Researcher: The target is a HicB family protein from Solidesulfovibrio magneticus: MKYKDFIGEFEYDAEAKFFHGRVVNIRDTVTFEGASASELEQALTDSVEDYLEFCRDLGREPDKPFSGKFN

The starting antibody Fv, numbered sequentially along each chain, is: VH: EVQLQQSGPELVRPGASMKISCKASGYRFTNFDMNWVKQSHGKNLEWIGLIKTYYGRTSYNQKFKGKATLTVDKSSSTAYMELLSLTSEDSAVYYCARVALYGPSGLSAIYWGQGTTLTVSS VL: QAVVTQESALTTSPGETVTLTCRSSTGAVADGYVANWVQEKPDHLFTGLIGGTSNRMPGVPARFSGSLIGDKAALTITGAQTEDEAIYFCALLTEDYMVFGGGTKLTVL

A model of the two together, with the target as the first chain:
Amino acid sequence: MKYKDFIGEFEYDAEAKFFHGRVVNIRDTVTFEGASASELEQALTDSVEDYLEFCRDLGREPDKPFSGKFN
Amino acid sequence: EVQLQQSGPELVRPGASMKISCKASGYRFTNFDMNWVKQSHGKNLEWIGLIKTYYGRTSYNQKFKGKATLTVDKSSSTAYMELLSLTSEDSAVYYCARVALYGPSGLSAIYWGQGTTLTVSS
Amino acid sequence: QAVVTQESALTTSPGETVTLTCRSSTGAVADGYVANWVQEKPDHLFTGLIGGTSNRMPGVPARFSGSLIGDKAALTITGAQTEDEAIYFCALLTEDYMVFGGGTKLTVL
Repeated sequence: MKYKDFIGEFEYDAEAKFFHGRVVNIRDTVTFEGASASELEQALTDSVEDYLEFCRDLGREPDKPFSGKFN
Repeated sequence: EVQLQQSGPELVRPGASMKISCKASGYRFTNFDMNWVKQSHGKNLEWIGLIKTYYGRTSYNQKFKGKATLTVDKSSSTAYMELLSLTSEDSAVYYCARVALYGPSGLSAIYWGQGTTLTVSS
Repeated sequence: QAVVTQESALTTSPGETVTLTCRSSTGAVADGYVANWVQEKPDHLFTGLIGGTSNRMPGVPARFSGSLIGDKAALTITGAQTEDEAIYFCALLTEDYMVFGGGTKLTVL
């Protein structure tokens, strides 16, 4: 799943019964959680927007999304 | 903007329990852990623990196991810390703190609540 | 968990450069931790200064800078001012916990 060229991948945590997500095409760590596709999409969007806002507040350029993966 | 609003100051008797609230706004509550910190009489800061706000898993400093219990209410974006069996040593200022940790670039931030003063009367 | 060590007190004068340090008992600070610096002024007024090793938080004066010096995190005040008299805490962060140093009381005379 994708937001503003940030690619989110997620894995199911069977013990906790939810999905654990991470943006995979940047070096910085941005994560999100959800129990459904709709919730995951919203969580990804919110987490990316929080990251972008934090970078703006610091006057720092955010990591630019790559076509590949980090980690 | 990230805001953490804590409940007001408390005066309690020894042996009682009390619960501090921390209401979050300006971000998605379930995307970040909530941390709790004790400051004893304007001195040392001690990390009490954190709670994974999406699913409620907790991690405690060993010193505070059995003393503190962390919970969340996702629907109201509120974190809680309950302190049990209070003594005069529990008199302190307690903070909730949202930590943003963006990994190996060293990019991080700590967003503090305003603090809650607890006085355990003698 | 790590024991985080800071100077207990430092004295400087207006206009001088002073460096505060933060050491982990487990080794190099950058090996497993992200360092943050927090200023405490009277009445429990906490201000985040450095969000990560060197990232100055919004609104923080340019005289404050963060760095790594060998195995330690460092906060440098270039051209200290009387209003910089405060307690400075180092916080070492991981995904699972945080650890505070004991704080450095900076006196500016």

Modeller: Every structure and binding outcome here is a computational prediction, not a measurement.

Researcher: What does heavy-chain Y102L do?

Modeller: It comes out far behind in the prediction. Y102, in CDR-H3, lies against the target's V30, Y51 and F54, and its backbone hydrogen-bonds with that of T29. With leucine, no reliable binding pose emerges. This hydrophobic patch probably needs the reach and flat face of an aromatic ring.

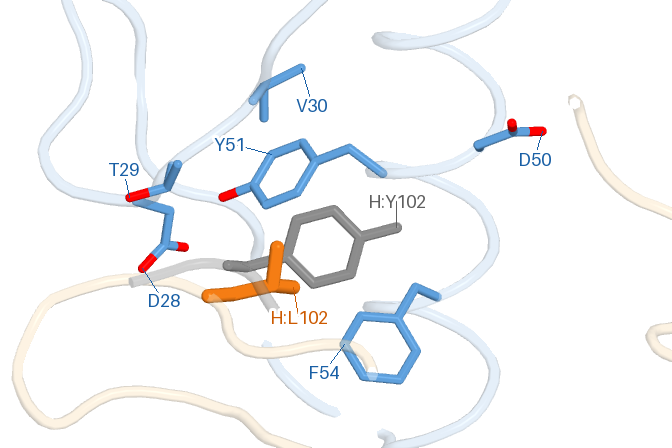
Heavy-chain Y102L near target T29, V30, Y51 and F54, with the old side chain gray, the new one orange and target residues blue. Here and below, any dashes link polar atoms that lie close in one sampled model; some don't hold up in repeat predictions, and the text doesn't count them.

Researcher: And heavy-chain A109D, in the same loop?

Modeller: That variant is predicted to bind worse. Aspartate rests on the target's F54 as alanine does, but light-chain M57 loses its contact with that ring. A negative charge is probably costly to shield from water against an aromatic surface.

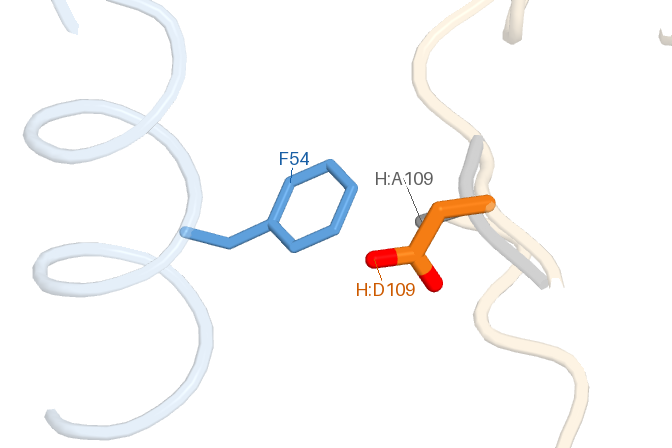
Heavy-chain A109D beside target F54.

Researcher: How does heavy-chain Y54K fare?

Modeller: Predicted affinity is far lower. This CDR-H2 tyrosine covers the target's F18, E33, G34 and E39, and hydrogen-bonds to E39 and the backbone of A35. Lysine might seem suited to those glutamates, yet the variant has no dependable pose, so the contacts cannot show what goes wrong.

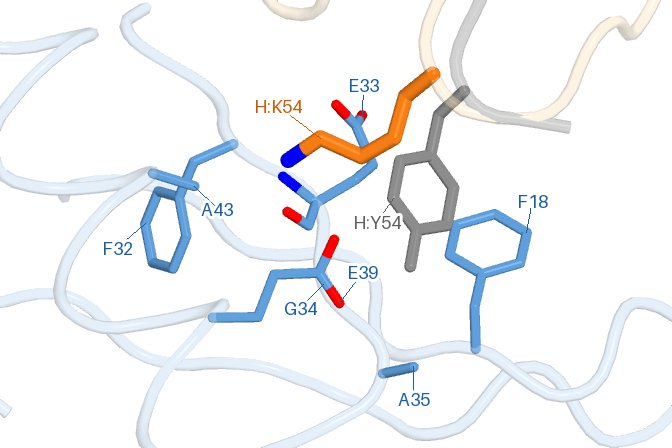
Heavy-chain Y54K, laid onto the earlier design's pose, near target F18, E33, G34, A35 and E39.

Researcher: What about heavy-chain R28K, which keeps the charge?

Modeller: It is expected to hurt. R28, in CDR-H1, touches the target's A43 and forms a salt bridge with D46. Lysine still meets D46 but loses both the bridge and A43. Heavy-chain Y54 also stops packing against target E39, and light-chain M57 against target F54. Arginine's longer, forked tip seems better placed to pair with this aspartate.

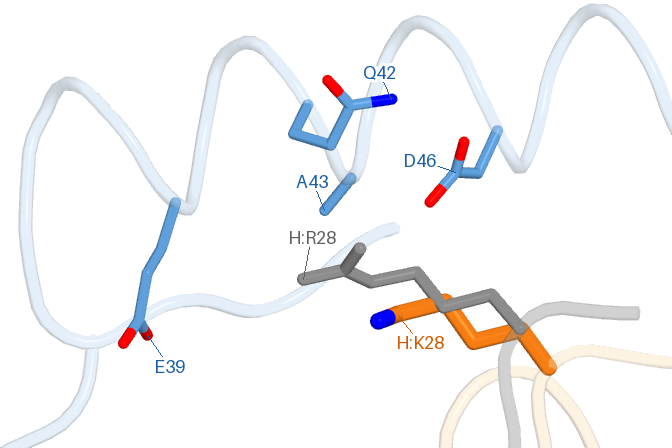
Heavy-chain R28K near target A43 and D46.

Researcher: What happens with heavy-chain T30E?

Modeller: The variant is expected to be a weaker binder. Both threonine and glutamate only graze the target's E33 from CDR-H1, while the contacts of heavy-chain Y54 with target E39 and light-chain M57 with target F54 disappear. Repulsion from this acidic part of the target is a plausible cause.

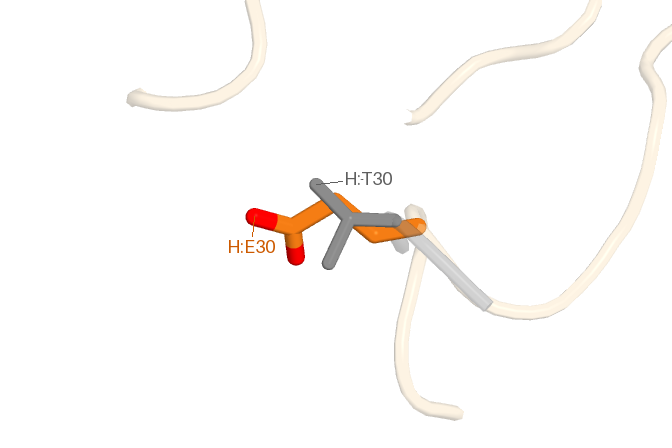
Heavy-chain T30E, with no target residue close enough to draw.

Researcher: And heavy-chain S108M?

Modeller: It comes out behind in the prediction. Serine at this CDR-H3 position hardly reaches the target's F54, and the longer methionine adds no real packing. The contacts don't explain the drop.

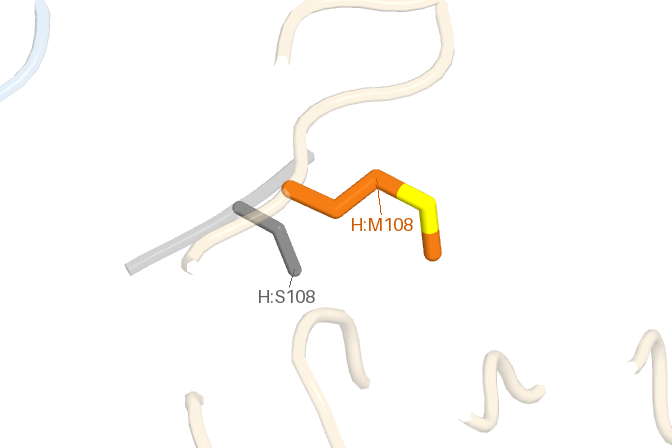
Heavy-chain S108M, with no target residue within drawing range.

Researcher: How about heavy-chain A109T?

Modeller: Predicted affinity is about the same, so the starting design remains the current lead. Threonine sits against the target's F54 just as alanine does. It is similar in size to aspartate, which suggests that charge was the trouble with A109D.

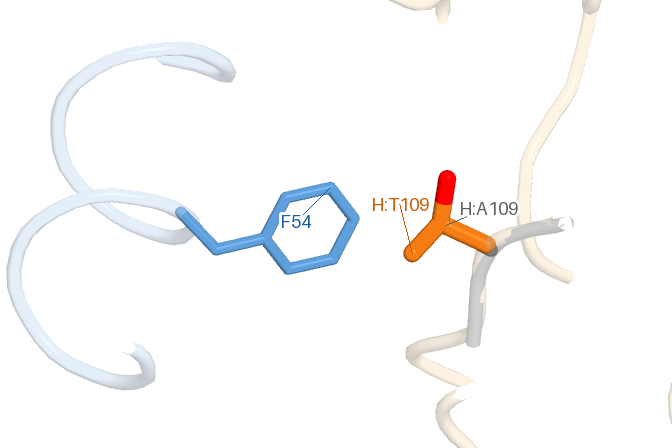
Heavy-chain A109T next to target F54.

Researcher: What does heavy-chain N31F do?

Modeller: It is predicted to bind far worse. N31, in CDR-H1, hydrogen-bonds to the backbone of the target's A43, in a helix. Phenylalanine's side chain cannot make that bond, and the model finds no trustworthy pose. A large nonpolar ring probably fits poorly in this polar spot.

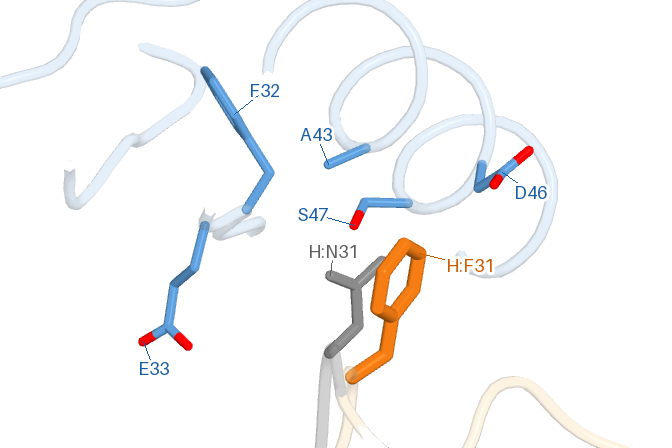
Heavy-chain N31F near target A43, D46 and S47.

Researcher: And heavy-chain A100F?

Modeller: It comes out ahead in the prediction and becomes the current lead. Alanine at this CDR-H3 position has no consistent contact with the target, whereas phenylalanine reaches F54. Covering more of that hydrophobic ring apparently outweighs heavy-chain R28 losing touch with target A43.

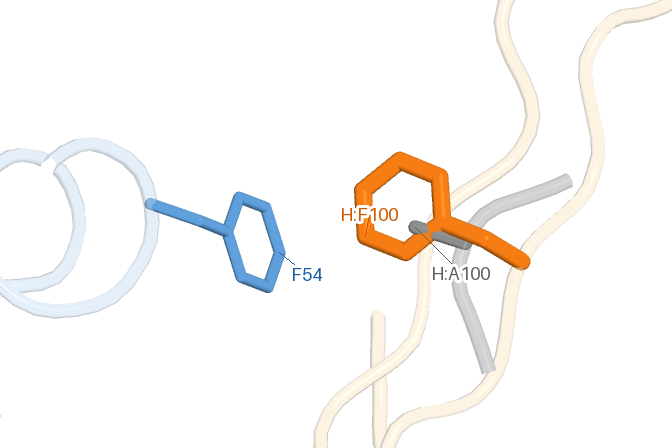
Heavy-chain A100F with target F54.

Researcher: With F100 in place, what about light-chain M57I?

Modeller: Predicted affinity is lower. M57, in CDR-L2, only brushes the target's F54 and L58, and isoleucine makes no lasting contact at all. A salt bridge between heavy-chain R57 and target D13 also goes. The flexible methionine may suit this edge better than a shorter, branched side chain, though the distant loss has no clear explanation.

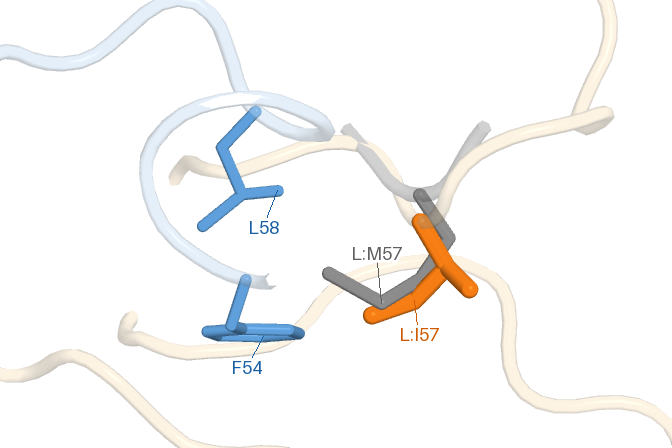
Light-chain M57I near target F54 and L58.

Researcher: How does heavy-chain Y54R compare?

Modeller: It comes out level in the prediction, and the current lead keeps its tyrosine. Arginine gives up the ring's packing and hydrogen bonds, merely skimming the target's E33 and A43. Meanwhile heavy-chain R28 gains contact and a salt bridge with target D50, which may compensate. So neither losing the ring nor adding a positive charge fully explains the lysine result, although that variant also lacks F100.

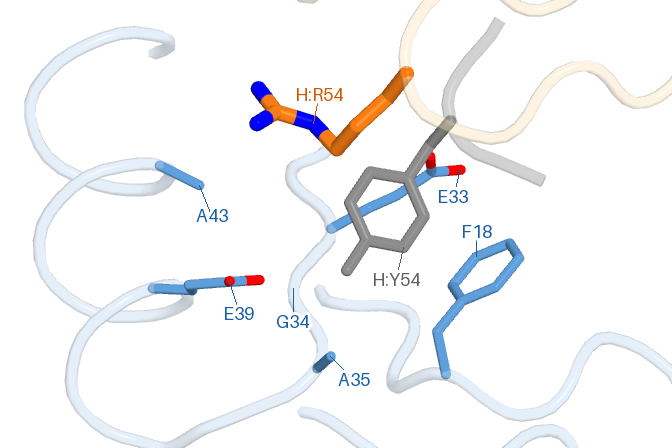
Heavy-chain Y54R near target F18, E33, E39 and A43.

Researcher: What happens with light-chain N55D?

Modeller: This change is expected to help, and it joins F100 in the current lead. Asparagine at this CDR-L2 position lies against the target's L58. Aspartate keeps that contact and also meets R60, forming a salt bridge, while heavy-chain R28 regains target A43. The side chains are nearly the same shape, so charge pairing is the likely source of the gain.

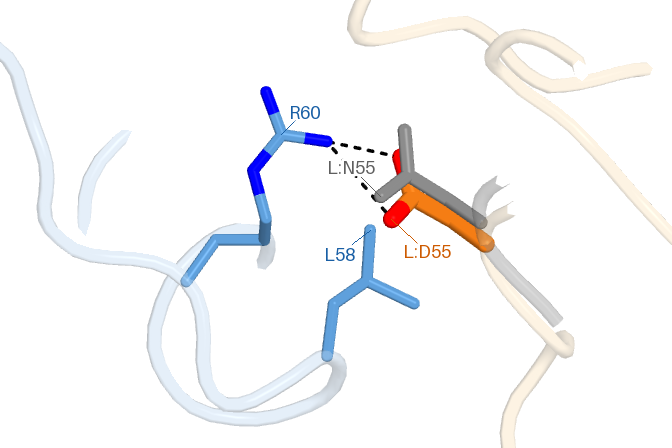
Light-chain N55D beside target L58 and R60.

Researcher: And heavy-chain L107F?

Modeller: The variant is expected to be a much weaker binder. L107, in CDR-H3, nestles against the target's F54 and R60. Phenylalanine keeps those and adds Y51 and C55, while light-chain M57 loses target F54. Wider contact need not mean a better fit: the rigid ring may crowd the site, though the contacts alone don't account for so large a drop.

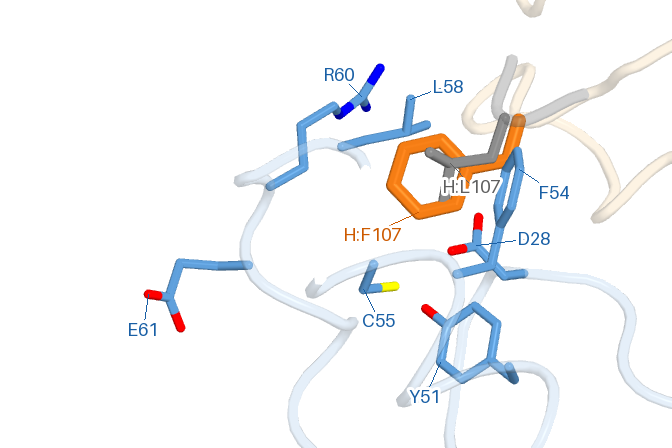
Heavy-chain L107F among target Y51, F54, C55, L58 and R60.

Researcher: What about heavy-chain G103L?

Modeller: It is predicted to bind better and is carried into the current lead. Glycine here in CDR-H3 is in only faint contact with the target's D28 and T29, whereas leucine hydrogen-bonds to T29 through its backbone. Heavy-chain F32 and R98 now pack against target F54, and heavy-chain F100 reaches target L58. In exchange, heavy-chain A109 and light-chain M57 leave target F54, and heavy-chain R28 leaves target A43. Since the new bonds use the backbone, leucine may act by restricting the loop to a favorable shape.

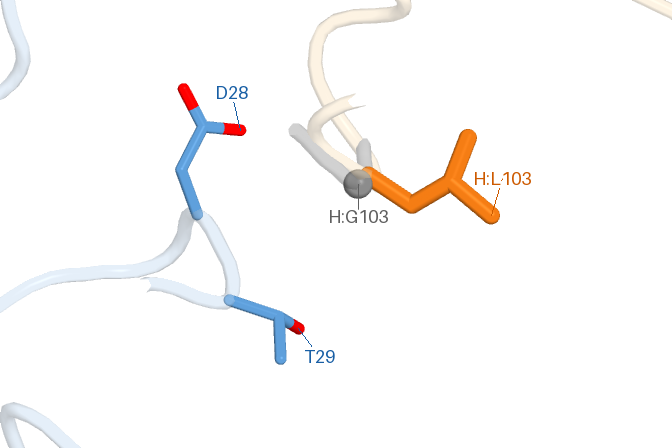
Heavy-chain G103L next to target D28 and T29.

Researcher: What does reversing the charge with light-chain D55K do?

Modeller: The variant falls behind in the prediction. Lysine keeps the target's L58 but loses the packing and salt bridge with R60. Backbone hydrogen bonds to R60 from heavy-chain S105 and light-chain G52 go too, as does heavy-chain L107's contact with target Y51. The gains are not enough: in the heavy chain, R98 bridges to target D50, S105 packs against target R60 and R28 returns to target A43. Together with N55D, this suggests R60 favors an acidic partner here.

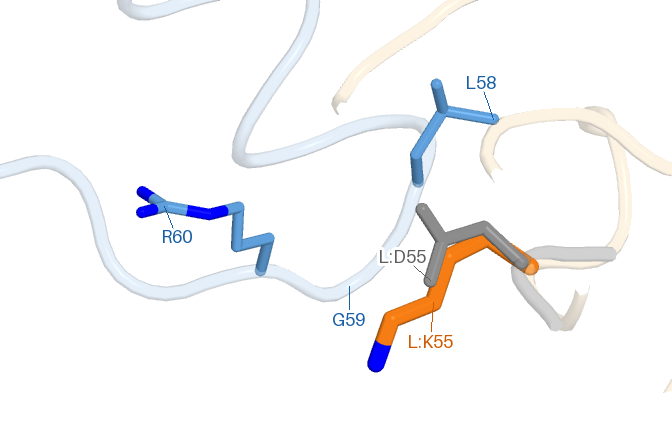
Light-chain D55K near target L58 and R60.

Researcher: And light-chain A35V?

Modeller: Predicted affinity is essentially unchanged, and the current lead keeps alanine. Neither side chain makes steady contact with the target from this CDR-L1 position. Heavy-chain R28 picks up target A43, a contact that comes and goes without tracking the outcome.

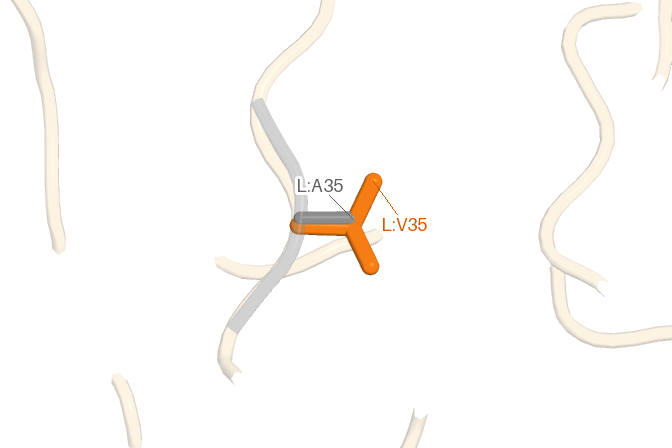
Light-chain A35V, with no target residue near enough to show.

Researcher: Which design is best overall?

Modeller: The one carrying heavy-chain A100F and G103L with light-chain N55D. It is predicted to bind far better than the start, with a confidently modelled interface.

Its sequence is: VH: EVQLQQSGPELVRPGASMKISCKASGYRFTNFDMNWVKQSHGKNLEWIGLIKTYYGRTSYNQKFKGKATLTVDKSSSTAYMELLSLTSEDSAVYYCARVFLYLPSGLSAIYWGQGTTLTVSS VL: QAVVTQESALTTSPGETVTLTCRSSTGAVADGYVANWVQEKPDHLFTGLIGGTSDRMPGVPARFSGSLIGDKAALTITGAQTEDEAIYFCALLTEDYMVFGGGTKLTVL

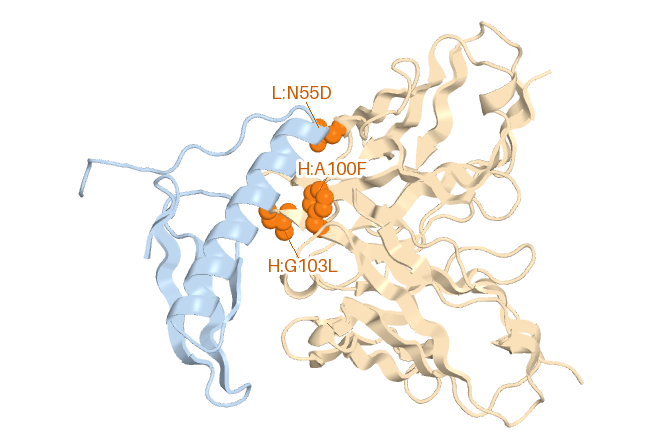
The final complex, with the target pale blue, the binder pale orange and the side chains that differ from the start as orange spheres.

Researcher: What does this target want from a binder?

Modeller: The predictions favor hydrophobic cover for the patch around the target's Y51, F54 and L58, with aromatic rings at heavy-chain 100 and 102 and leucine at 107, supported by heavy-chain F32. They prefer leucine to glycine at heavy-chain 103, where the backbone pairs with target T29.

Around that patch, they favor matched polar partners: aspartate at light-chain 55 for target R60, arginine at heavy-chain 28 for target D46, and asparagine at heavy-chain 31, which hydrogen-bonds to target D50 in the final design. Heavy-chain Y54 covers the target's F18 and E39, though arginine there does about as well in the model.

The predictions argue against acidic side chains at heavy-chain 30 and 109, phenylalanine at heavy-chain 31 and 107, and lysine at heavy-chain 28, heavy-chain 54 or light-chain 55. At the fringe of the interface, they favor leaving heavy-chain S108 and light-chain M57 as they are.